The target is a TfoX C-terminal domain-containing protein from unclassified Bacteroidota, possibly just one domain of it.

Target sequence: MGKLLHLPNIGQELEKKLLAAGIDSPERLREKGSRNAFVKIKTIDSSANFDMLLSLEGAVQGLLSDELEIQTTSELKEFMEIFNQ

Starting antibody Fv, numbered sequentially along each chain: VH: EVQLQESGPSLVKPSQTLSLTCSVTGDSITRLIWSWIRKFPGNKLEYMGYIRRNGSTDYHPSLKSRISITRDTSKNQYYLQLNSVTTEDTATYYCARGNIGYWGQGTSVTVSS VL: DIVLTQSPATLSVTPGDSVSLSCRASQSVDEFLHWYQQKSHESPRLLIKYASTLLSGIPSRFSGSGSGTDFTLSINSVETEDFGMYFCQQTQQNPLTFGGGTKLEIK

Structure prediction before any mutation:
Amino acid sequence: MGKLLHLPNIGQELEKKLLAAGIDSPERLREKGSRNAFVKIKTIDSSANFDMLLSLEGAVQGLLSDELEIQTTSELKEFMEIFNQ
Amino acid sequence: EVQLQESGPSLVKPSQTLSLTCSVTGDSITRLIWSWIRKFPGNKLEYMGYIRRNGSTDYHPSLKSRISITRDTSKNQYYLQLNSVTTEDTATYYCARGNIGYWGQGTSVTVSS
Amino acid sequence: DIVLTQSPATLSVTPGDSVSLSCRASQSVDEFLHWYQQKSHESPRLLIKYASTLLSGIPSRFSGSGSGTDFTLSINSVETEDFGMYFCQQTQQNPLTFGGGTKLEIK
Repeated sequence: MGKLLHLPNIGQELEKKLLAAGIDSPERLREKGSRNAFVKIKTIDSSANFDMLLSLEGAVQGLLSDELEIQTTSELKEFMEIFNQ
Repeated sequence: EVQLQESGPSLVKPSQTLSLTCSVTGDSITRLIWSWIRKFPGNKLEYMGYIRRNGSTDYHPSLKSRISITRDTSKNQYYLQLNSVTTEDTATYYCARGNIGYWGQGTSVTVSS
Repeated sequence: DIVLTQSPATLSVTPGDSVSLSCRASQSVDEFLHWYQQKSHESPRLLIKYASTLLSGIPSRFSGSGSGTDFTLSINSVETEDFGMYFCQQTQQNPLTFGGGTKLEIK
């Protein structure tokens, strides 16, 4: 069982995408942050979406995605709206 | 189709305040972030700042003491106010949707006595 | 501030040539580097976002590559409508900054 699987919100599919994007540890994911990790995954997986971004941020903070503060989710939504325009 | 249109004076005297309006159609300014960028003579671009969905702002540090970005959501407009201008503020001013991507046509502003 | 250095300042080519424009960042911007084109009397137009993602409606002769500090915009077989200014922009950290531009002109 990989170290990434110990993080909240990270299942086997998301772990594979993180590894393919060169993010191979919890320390690396925290260093890169959710936004950078999302951009890297999006280049190899066109289905990457807002739910994945929330999952990554939760993993970075050690929280379930539904435990994120409203300010955090609002900023991530702004990022996604810009990204998808 | 989203459209951004800058409007305001083309000539401002030194020490006065430059005020510009960006009128937005085809999207709501309560989404994304909304930016002001300027292009100086000689093709140098400067990102001045933006207003977020929640109305909070982020400004370029060199402008922070004299810039204000505000909005009126009922008119779907947002505004630039730049105080105490000098001839060095002569530029083409653009409004833009997001921190990348879609810019208005720009409005030329000259600061001169 | 993150300084973006574009080179060359001017690139003179004949239509049909293939070219590469460089943008180098003073520190890593990861993938948060974007390319714009600005033709005379027009506003800048985004060509490529996040280093390599081509915007809808942009011709496939444009491509972007790089990560971290060294980035390249490539134009395969330049066409007459491609002449103008090209700028890179980083959005990794505030203040957001632009490169000084490369002028692509006809030889």

All structures here are models, and every gain, loss or tie in binding is computed rather than measured.

## Mutant 1

What do VH Gly98→Asn and VL Asp30→Glu do to the starting design, our first parent sequence? Gly98 grazes target Ile82 and Gln85. Asp30 forms a salt bridge with target Lys32 and a hydrogen bond with Asn36.

Result: Predicted binding is greatly reduced, so the parent sequence stays. Both side chains grow, but the model finds no reliable binding arrangement, leaving no contacts to explain the loss.

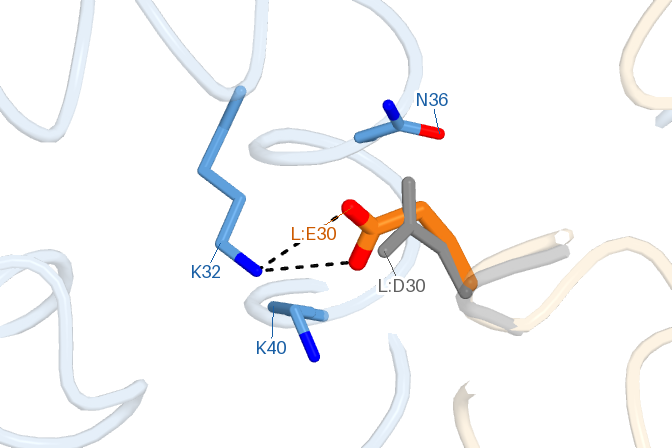
VL Asp30→Glu near target Lys32, Asn36 and Lys40, with the old side chain gray, the new one orange and target residues blue. In every panel, a dashed line is a polar contact in that particular model; the text goes by what most predictions agree on, which may be fewer bonds.

## Mutant 2

How does VH Arg31→Glu fare with VL Asp30→Tyr? Arg31 only brushes target Glu81, while Asp30 pairs with target Lys32.

Result: The mutant comes out behind in the prediction and is dropped. Tyr30 rests against target Lys32 and Asn36 without a salt bridge, and VH Glu31 puts a negative charge beside target Glu81. VH Leu32 also loses its backbone hydrogen bond to Glu81. Poorer charge matching probably outweighs a new salt bridge from VH Arg53 to target Glu78.

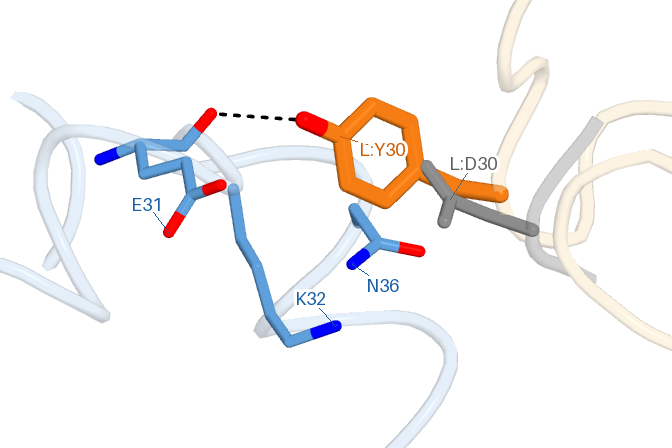
VL Asp30→Tyr beside target Glu31, Lys32 and Asn36.

## Mutant 3

What happens with VH Arg31→His, VH Gly98→Asn and VL Phe32→Met? Arg31 lies at the fringe of target Glu81, and Gly98 at that of Ile82 and Gln85. Phe32 sits against target Arg35, Asn36 and Val39.

Result: Predicted binding is improved, and this becomes the parent sequence. Asn98 packs against target Ile82 and hydrogen-bonds to Gln85. Flexible Met32 keeps the ring's contacts and also reaches target Phe79, while His31 makes no lasting contact. Asn98 and Met32 are the likely contributors, though Asn98 was also in mutant 1, so its surroundings seem to matter.

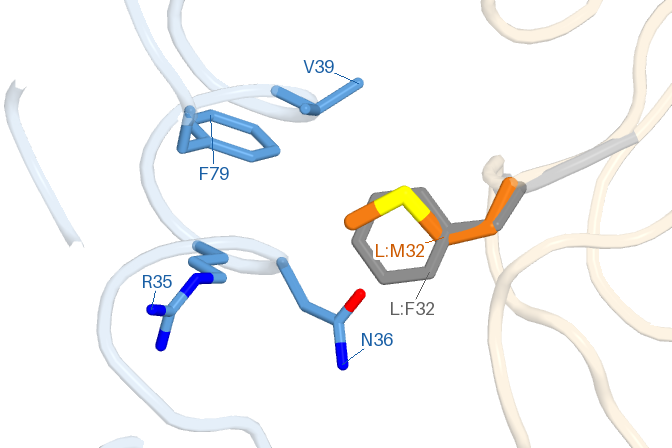
VL Phe32→Met among target Arg35, Asn36, Val39 and Phe79.

## Mutant 4

What follows from VH Asn99→Phe and VL Tyr50→Val? Asn99 hardly touches target Ile82, whereas Tyr50 covers target Val39, Phe79 and Phe83.

Result: Predicted affinity is much lower, and the parent sequence is kept. The complex cannot be modelled with confidence. Valine may be too short to cover that hydrophobic patch, or Phe99 may crowd the heavy-chain loop.

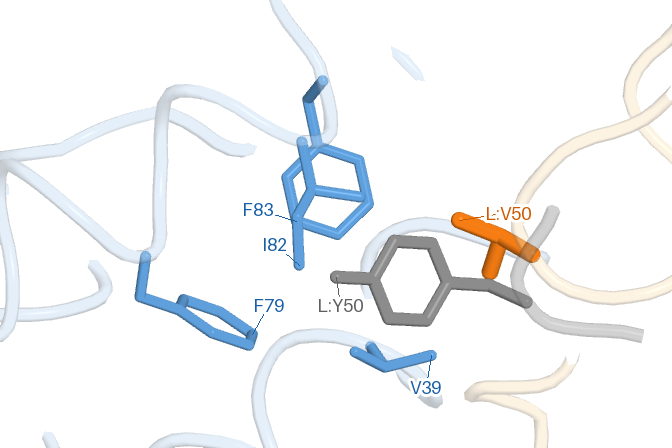
VL Tyr50→Val with target Val39, Phe79, Ile82 and Phe83.

## Mutant 5

How do VH Asn98→Val and VL Asp30→Glu affect binding? Asn98 contacts target Ile82 and hydrogen-bonds to Gln85, and Asp30 engages target Lys32 and Asn36.

Result: The predicted effect is strongly negative, so neither is kept. No dependable structure emerges. Valine's side chain cannot hydrogen-bond to Gln85, a plausible cost, but its effect cannot be separated from that of Glu30.

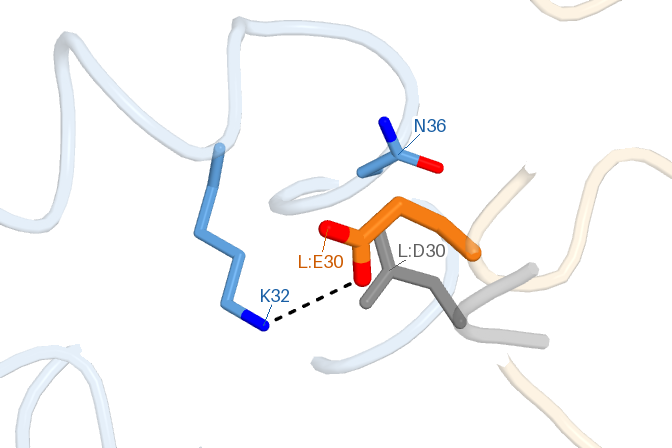
VL Asp30→Glu next to target Lys32 and Asn36.

## Mutant 6

What about VL Asp30→Lys with VL Ser52→Ile? Asp30 is the charge partner of target Lys32, and Ser52 just reaches target Thr43.

Result: This mutant is predicted to bind worse and is set aside. Lys30 lies against target Lys32 and Asn36 and hydrogen-bonds to the backbone of target Glu31. VL Glu31 takes over the salt bridge to Lys32, and Ile52 packs against Thr43. These gains apparently fail to offset placing a positive charge beside a target lysine.

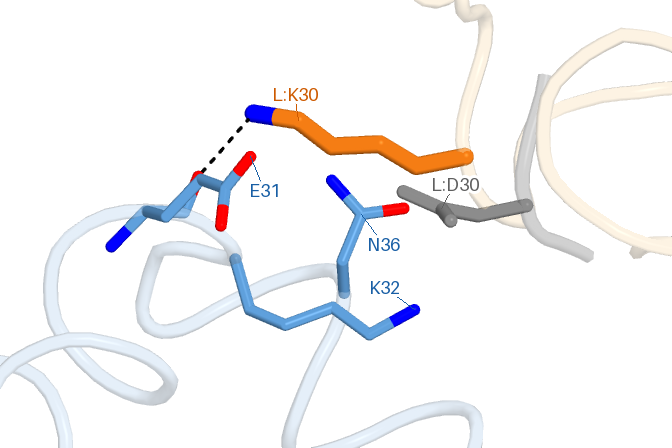
VL Asp30→Lys alongside target Glu31, Lys32 and Asn36.

## Mutant 7

What comes of VH Ile100→Arg and VL Met32→Phe? Ile100 leans on target Ile82, and its backbone hydrogen-bonds to Gln85. Met32 touches target Arg35, Asn36, Val39 and Phe79.

Result: The mutant falls far behind in the prediction, and the parent sequence stands. Its placement on the target is uncertain. Arginine brings charge to a hydrophobic contact, and restoring phenylalanine may give up the reach to Phe79.

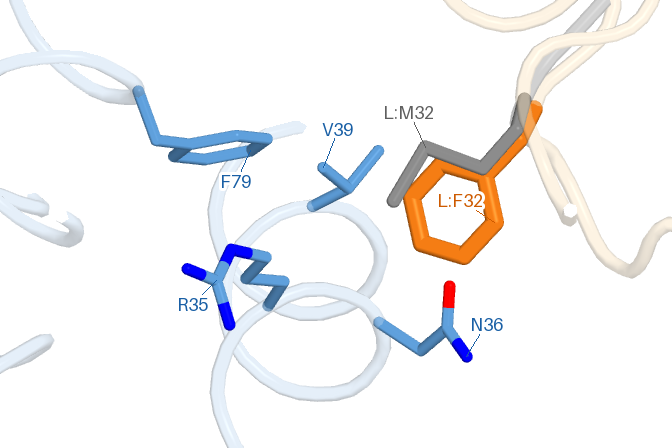
VL Met32→Phe, laid onto the earlier design's pose, with target Arg35, Asn36, Val39 and Phe79.

## Mutant 8

How does the interface respond to VH Leu32→His and VH Ile33→Phe? Both original residues rest on target Glu78 and Ile82, and Leu32 also meets Glu81.

Result: Predicted binding is sharply reduced, and the pair is dropped. His32 has no stable contact, Phe33 retains only Ile82, and VH Arg97 loses its hydrogen bond to target Gln85. The rings seem to fit this helix less well than the branched aliphatic side chains.

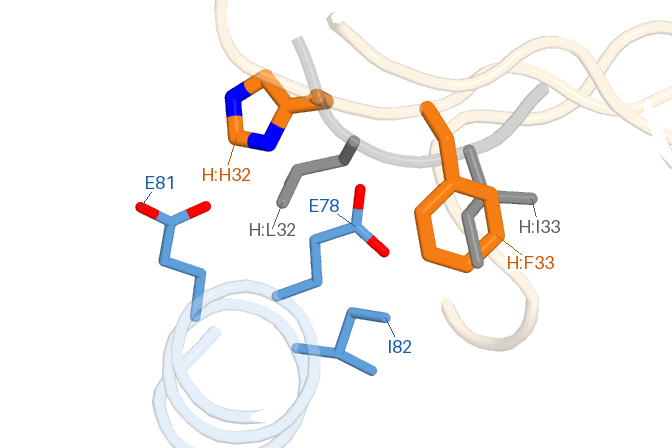
VH Leu32→His and Ile33→Phe facing target Glu78, Glu81 and Ile82.

## Mutant 9

What is the effect of VH Leu32→Met with VH Arg97→Ser? Leu32 spans target Glu78, Glu81 and Ile82, while Arg97 hydrogen-bonds to target Gln85.

Result: The pair is predicted to bind much worse and is not carried forward. With no trustworthy model, the cause is open. Serine is probably too short to reach Gln85, and methionine lacks leucine's branched shape.

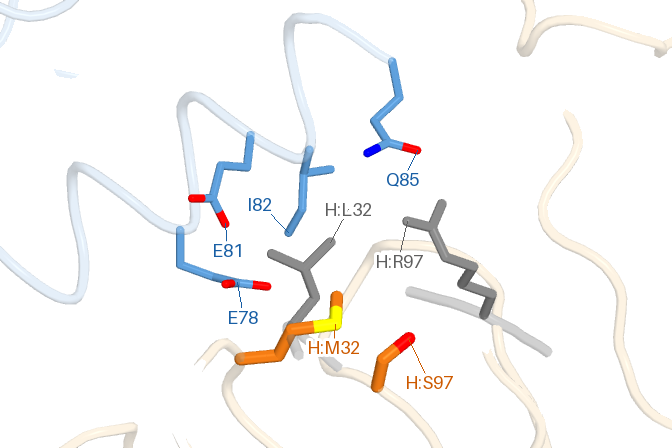
VH Leu32→Met and Arg97→Ser near target Glu78, Glu81, Ile82 and Gln85.

## Mutant 10

Where do VH Leu32→Arg and VL Tyr50→Val lead? Leu32 lies along target Glu78, Glu81 and Ile82, and Tyr50 against target Val39, Phe79 and Phe83.

Result: Predicted affinity is far lower, leaving the parent sequence in place. The model settles on no clear complex. Arginine might seem to suit the nearby glutamates, but these mutations probably weaken hydrophobic packing on both chains at once.

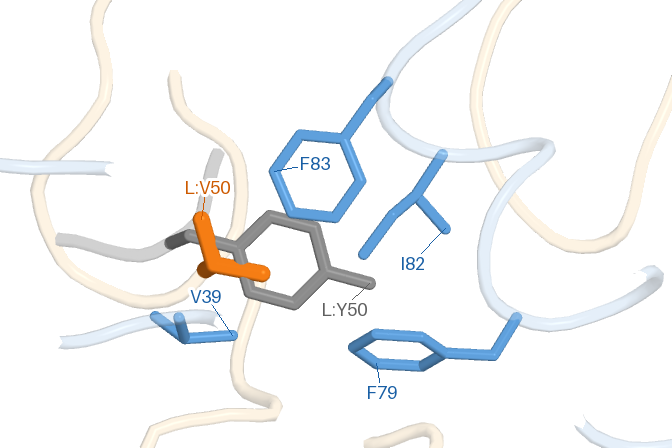
VL Tyr50→Val opposite target Val39, Phe79, Ile82 and Phe83.

## Mutant 11

What happens when VH Asn99→Pro accompanies VL Asp30→Glu? Asn99 skims target Ile82. Asp30 has its salt bridge to target Lys32 and hydrogen bond to Asn36.

Result: The predicted effect is positive, and both mutations enter the parent sequence. Pro99 packs against Ile82 and may stiffen its loop. The longer Glu30 gives up the hydrogen bond to Asn36 but forms salt bridges with target Lys32 and Lys40. Since Glu30 also appeared in mutants 1 and 5, any benefit seems to depend on the accompanying heavy-chain loop.

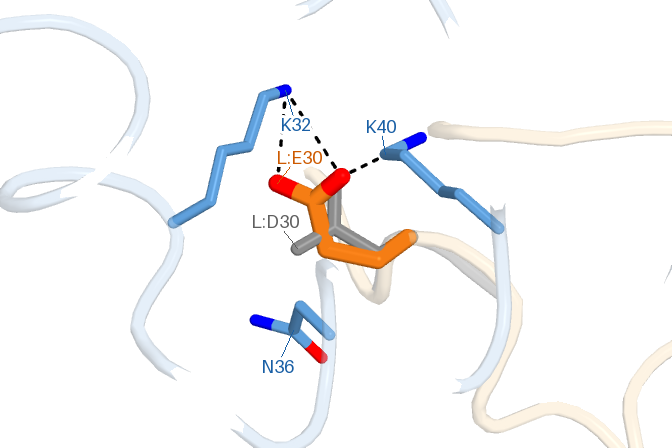
VL Asp30→Glu with target Lys32, Asn36 and Lys40.

## Mutant 12

What do VH Leu32→Ile and VH Arg53→Gln change? Leu32 contacts target Glu78, Glu81 and Ile82, and Arg53 forms a salt bridge with Glu81.

Result: Predicted binding is essentially unchanged, and the parent sequence is retained. Ile32 keeps Glu81 and Ile82, while Gln53 only grazes Glu78. VH Ile100 gains contact with Ile82 as VH Ile33 loses it. This suggests that the salt bridge is dispensable and that a similar branched residue can serve at VH 32.

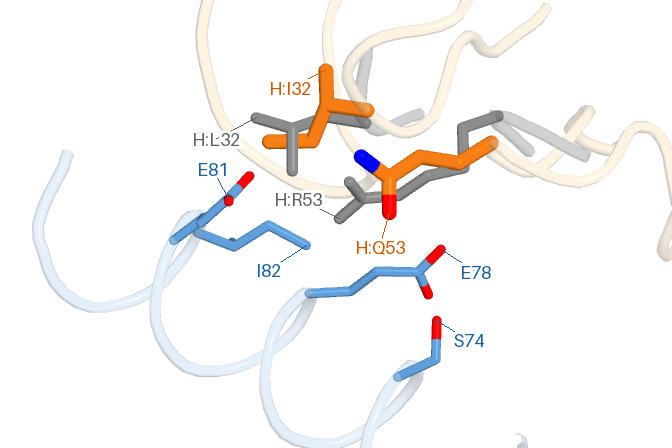
VH Leu32→Ile and Arg53→Gln beside target Ser74, Glu78, Glu81 and Ile82.

## Mutant 13

How does VH Gly101→Trp fare with VL Glu30→Asp? Gly101 is only just in contact with target Gln85. Glu30 bridges target Lys32 and Lys40 and rests on Asn36.

Result: Predicted binding drops steeply, so both are discarded. No convincing arrangement is found. Tryptophan may not fit where glycine sat, and the shorter aspartate may no longer reach Lys40.

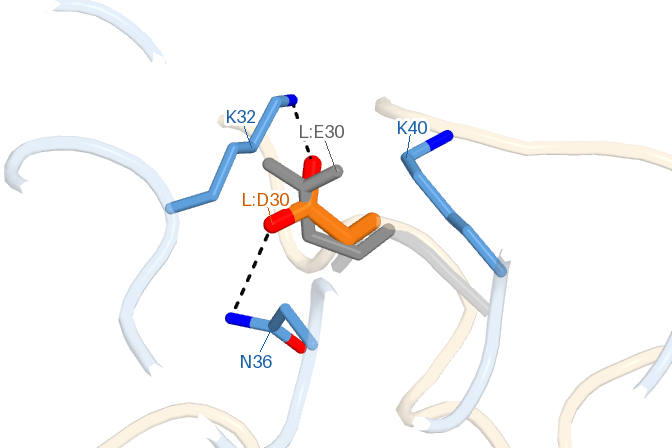
VL Glu30→Asp near target Lys32, Asn36 and Lys40.

## Mutant 14

What if VL Glu30→Asp comes with VL Lys49→Arg? Glu30 pairs with target Lys32 and Lys40. Lys49, a framework residue, hydrogen-bonds to the backbone of target Phe83 and Gln85.

Result: This mutant comes out far behind in the prediction, and the parent sequence holds. Its bound structure is unresolved. Both mutations preserve charge, so side-chain length and shape probably matter at one or both sites.

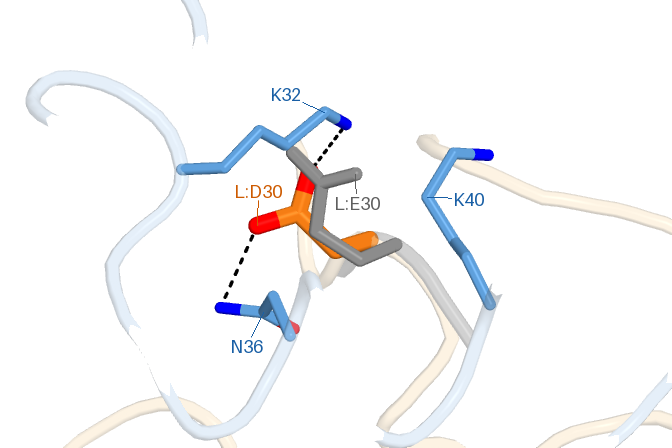
VL Glu30→Asp shown against target Lys32, Asn36 and Lys40.

## Mutant 15

What do VH Arg53→Ser, VH Asn98→Gly and VL Met32→Phe do together? Arg53 pairs with target Glu81, Asn98 holds target Ile82 and Gln85, and Met32 extends from target Arg35 to Phe79.

Result: Predicted affinity is much lower, and none is kept. The model gives no firm picture of binding. Because mutant 12 tolerated losing Arg53, undoing Asn98 and Met32 is the likelier cause.

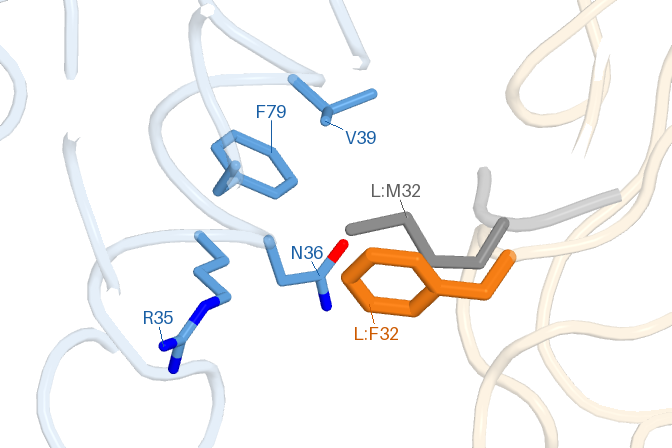
VL Met32→Phe with target Arg35, Asn36, Val39 and Phe79.

## Mutant 16

How do VH Leu32→Met and VL Tyr50→Trp perform? Leu32 sits on target Glu78, Glu81 and Ile82, and Tyr50 on target Val39 and Phe83.

Result: The mutant is predicted to bind far worse and is dropped. The complex is too uncertain to show why. Both replacements are hydrophobic, which hints that at least one site needs a particular shape as well.

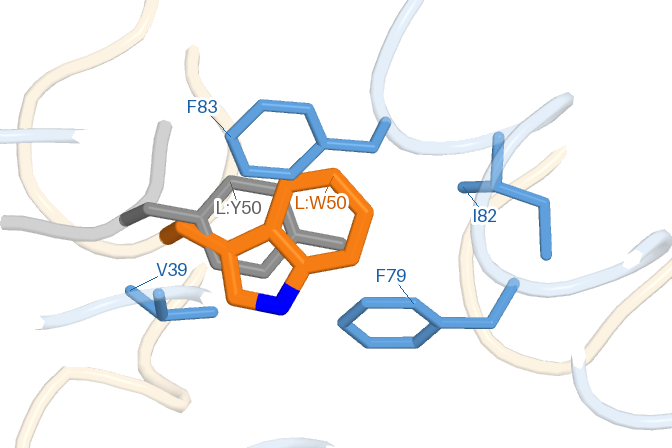
VL Tyr50→Trp among target Val39, Phe79, Ile82 and Phe83.

## Mutant 17

What follows from VH Arg97→Lys and VL Leu55→Phe? In the current parent sequence, Arg97 only brushes target Gln85, and Leu55 has no consistent target contact.

Result: Predicted affinity is higher, making this the new parent sequence. Lys97 remains marginal, while Phe55 packs against Gln85, the last residue of the target sequence. The ring's added reach is the more likely source of the gain, though neither mutation is tested alone.

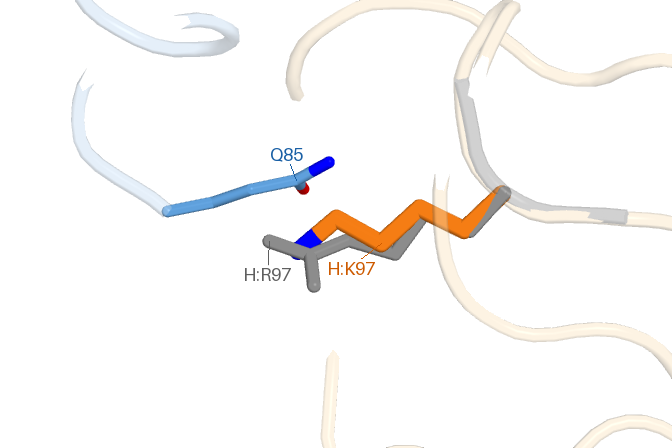
VH Arg97→Lys next to target Gln85.

## Mutant 18

What about VH Asn98→Trp with VL Met32→His? Asn98 touches target Ile82 and hydrogen-bonds to Gln85. Met32 lies against target Arg35, Asn36, Val39 and Phe79.

Result: The predicted effect is strongly negative, and the parent sequence stays. No reliable complex is obtained. Tryptophan may be too bulky for Asn98's place, and polar histidine may suit Val39 and Phe79 poorly.

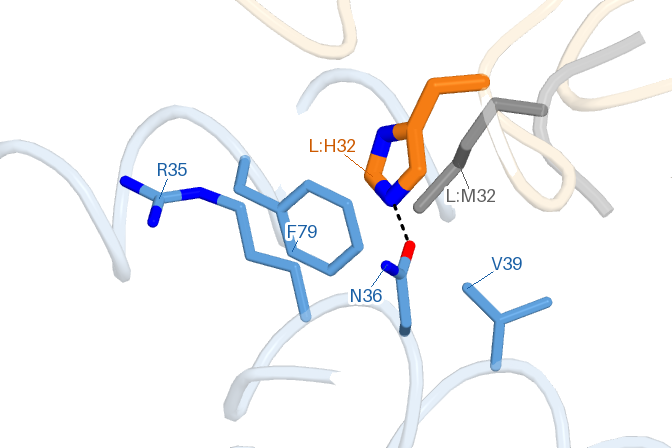
VL Met32→His facing target Arg35, Asn36, Val39 and Phe79.

## What this target wants

The best design is mutant 17, predicted to bind far better than the start, with a confidently modelled interface. It carries VH Arg31→His, Arg97→Lys, Gly98→Asn and Asn99→Pro, plus VL Asp30→Glu, Phe32→Met and Leu55→Phe.

Final sequence: VH: EVQLQESGPSLVKPSQTLSLTCSVTGDSITHLIWSWIRKFPGNKLEYMGYIRRNGSTDYHPSLKSRISITRDTSKNQYYLQLNSVTTEDTATYYCAKNPIGYWGQGTSVTVSS VL: DIVLTQSPATLSVTPGDSVSLSCRASQSVEEMLHWYQQKSHESPRLLIKYASTLFSGIPSRFSGSGSGTDFTLSINSVETEDFGMYFCQQTQQNPLTFGGGTKLEIK

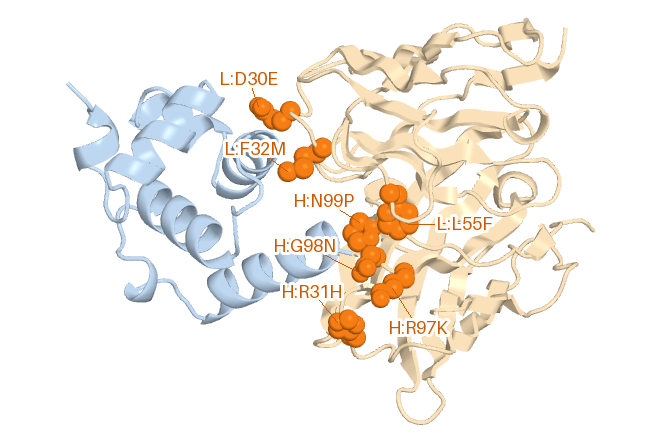
The whole final complex, with the target pale blue, the binder pale orange and side chains that differ from the start as orange spheres.

Mutations always came in groups, so each preference is an inference. Opposite target Lys32 and Lys40, the predictions favor acidic residues: glutamate at VL 30, supported by VL Glu31. For the hydrophobic patch of target Val39, Phe79 and Phe83, they favor flexible methionine at VL 32 and tyrosine at VL 50.

Around target Ile82, they favor leucine or isoleucine at VH 32, isoleucine at VH 33 and 100, and proline at VH 99. At target Gln85, they favor hydrogen bonds from VH Asn98, the VH Ile100 backbone and VL Lys49, with VL Phe55 packed alongside. Target Glu78 and Glu81 pair with VH Arg52 and Arg53 respectively, and VH His31 hydrogen-bonds to Glu81, although Arg53 appears replaceable.

The predictions argue against like charges at VL 30 or VH 31, valine or tryptophan at VL 50, replacing VH Asn98, and putting large rings or arginine into the heavy-chain positions around target Ile82 and Gln85.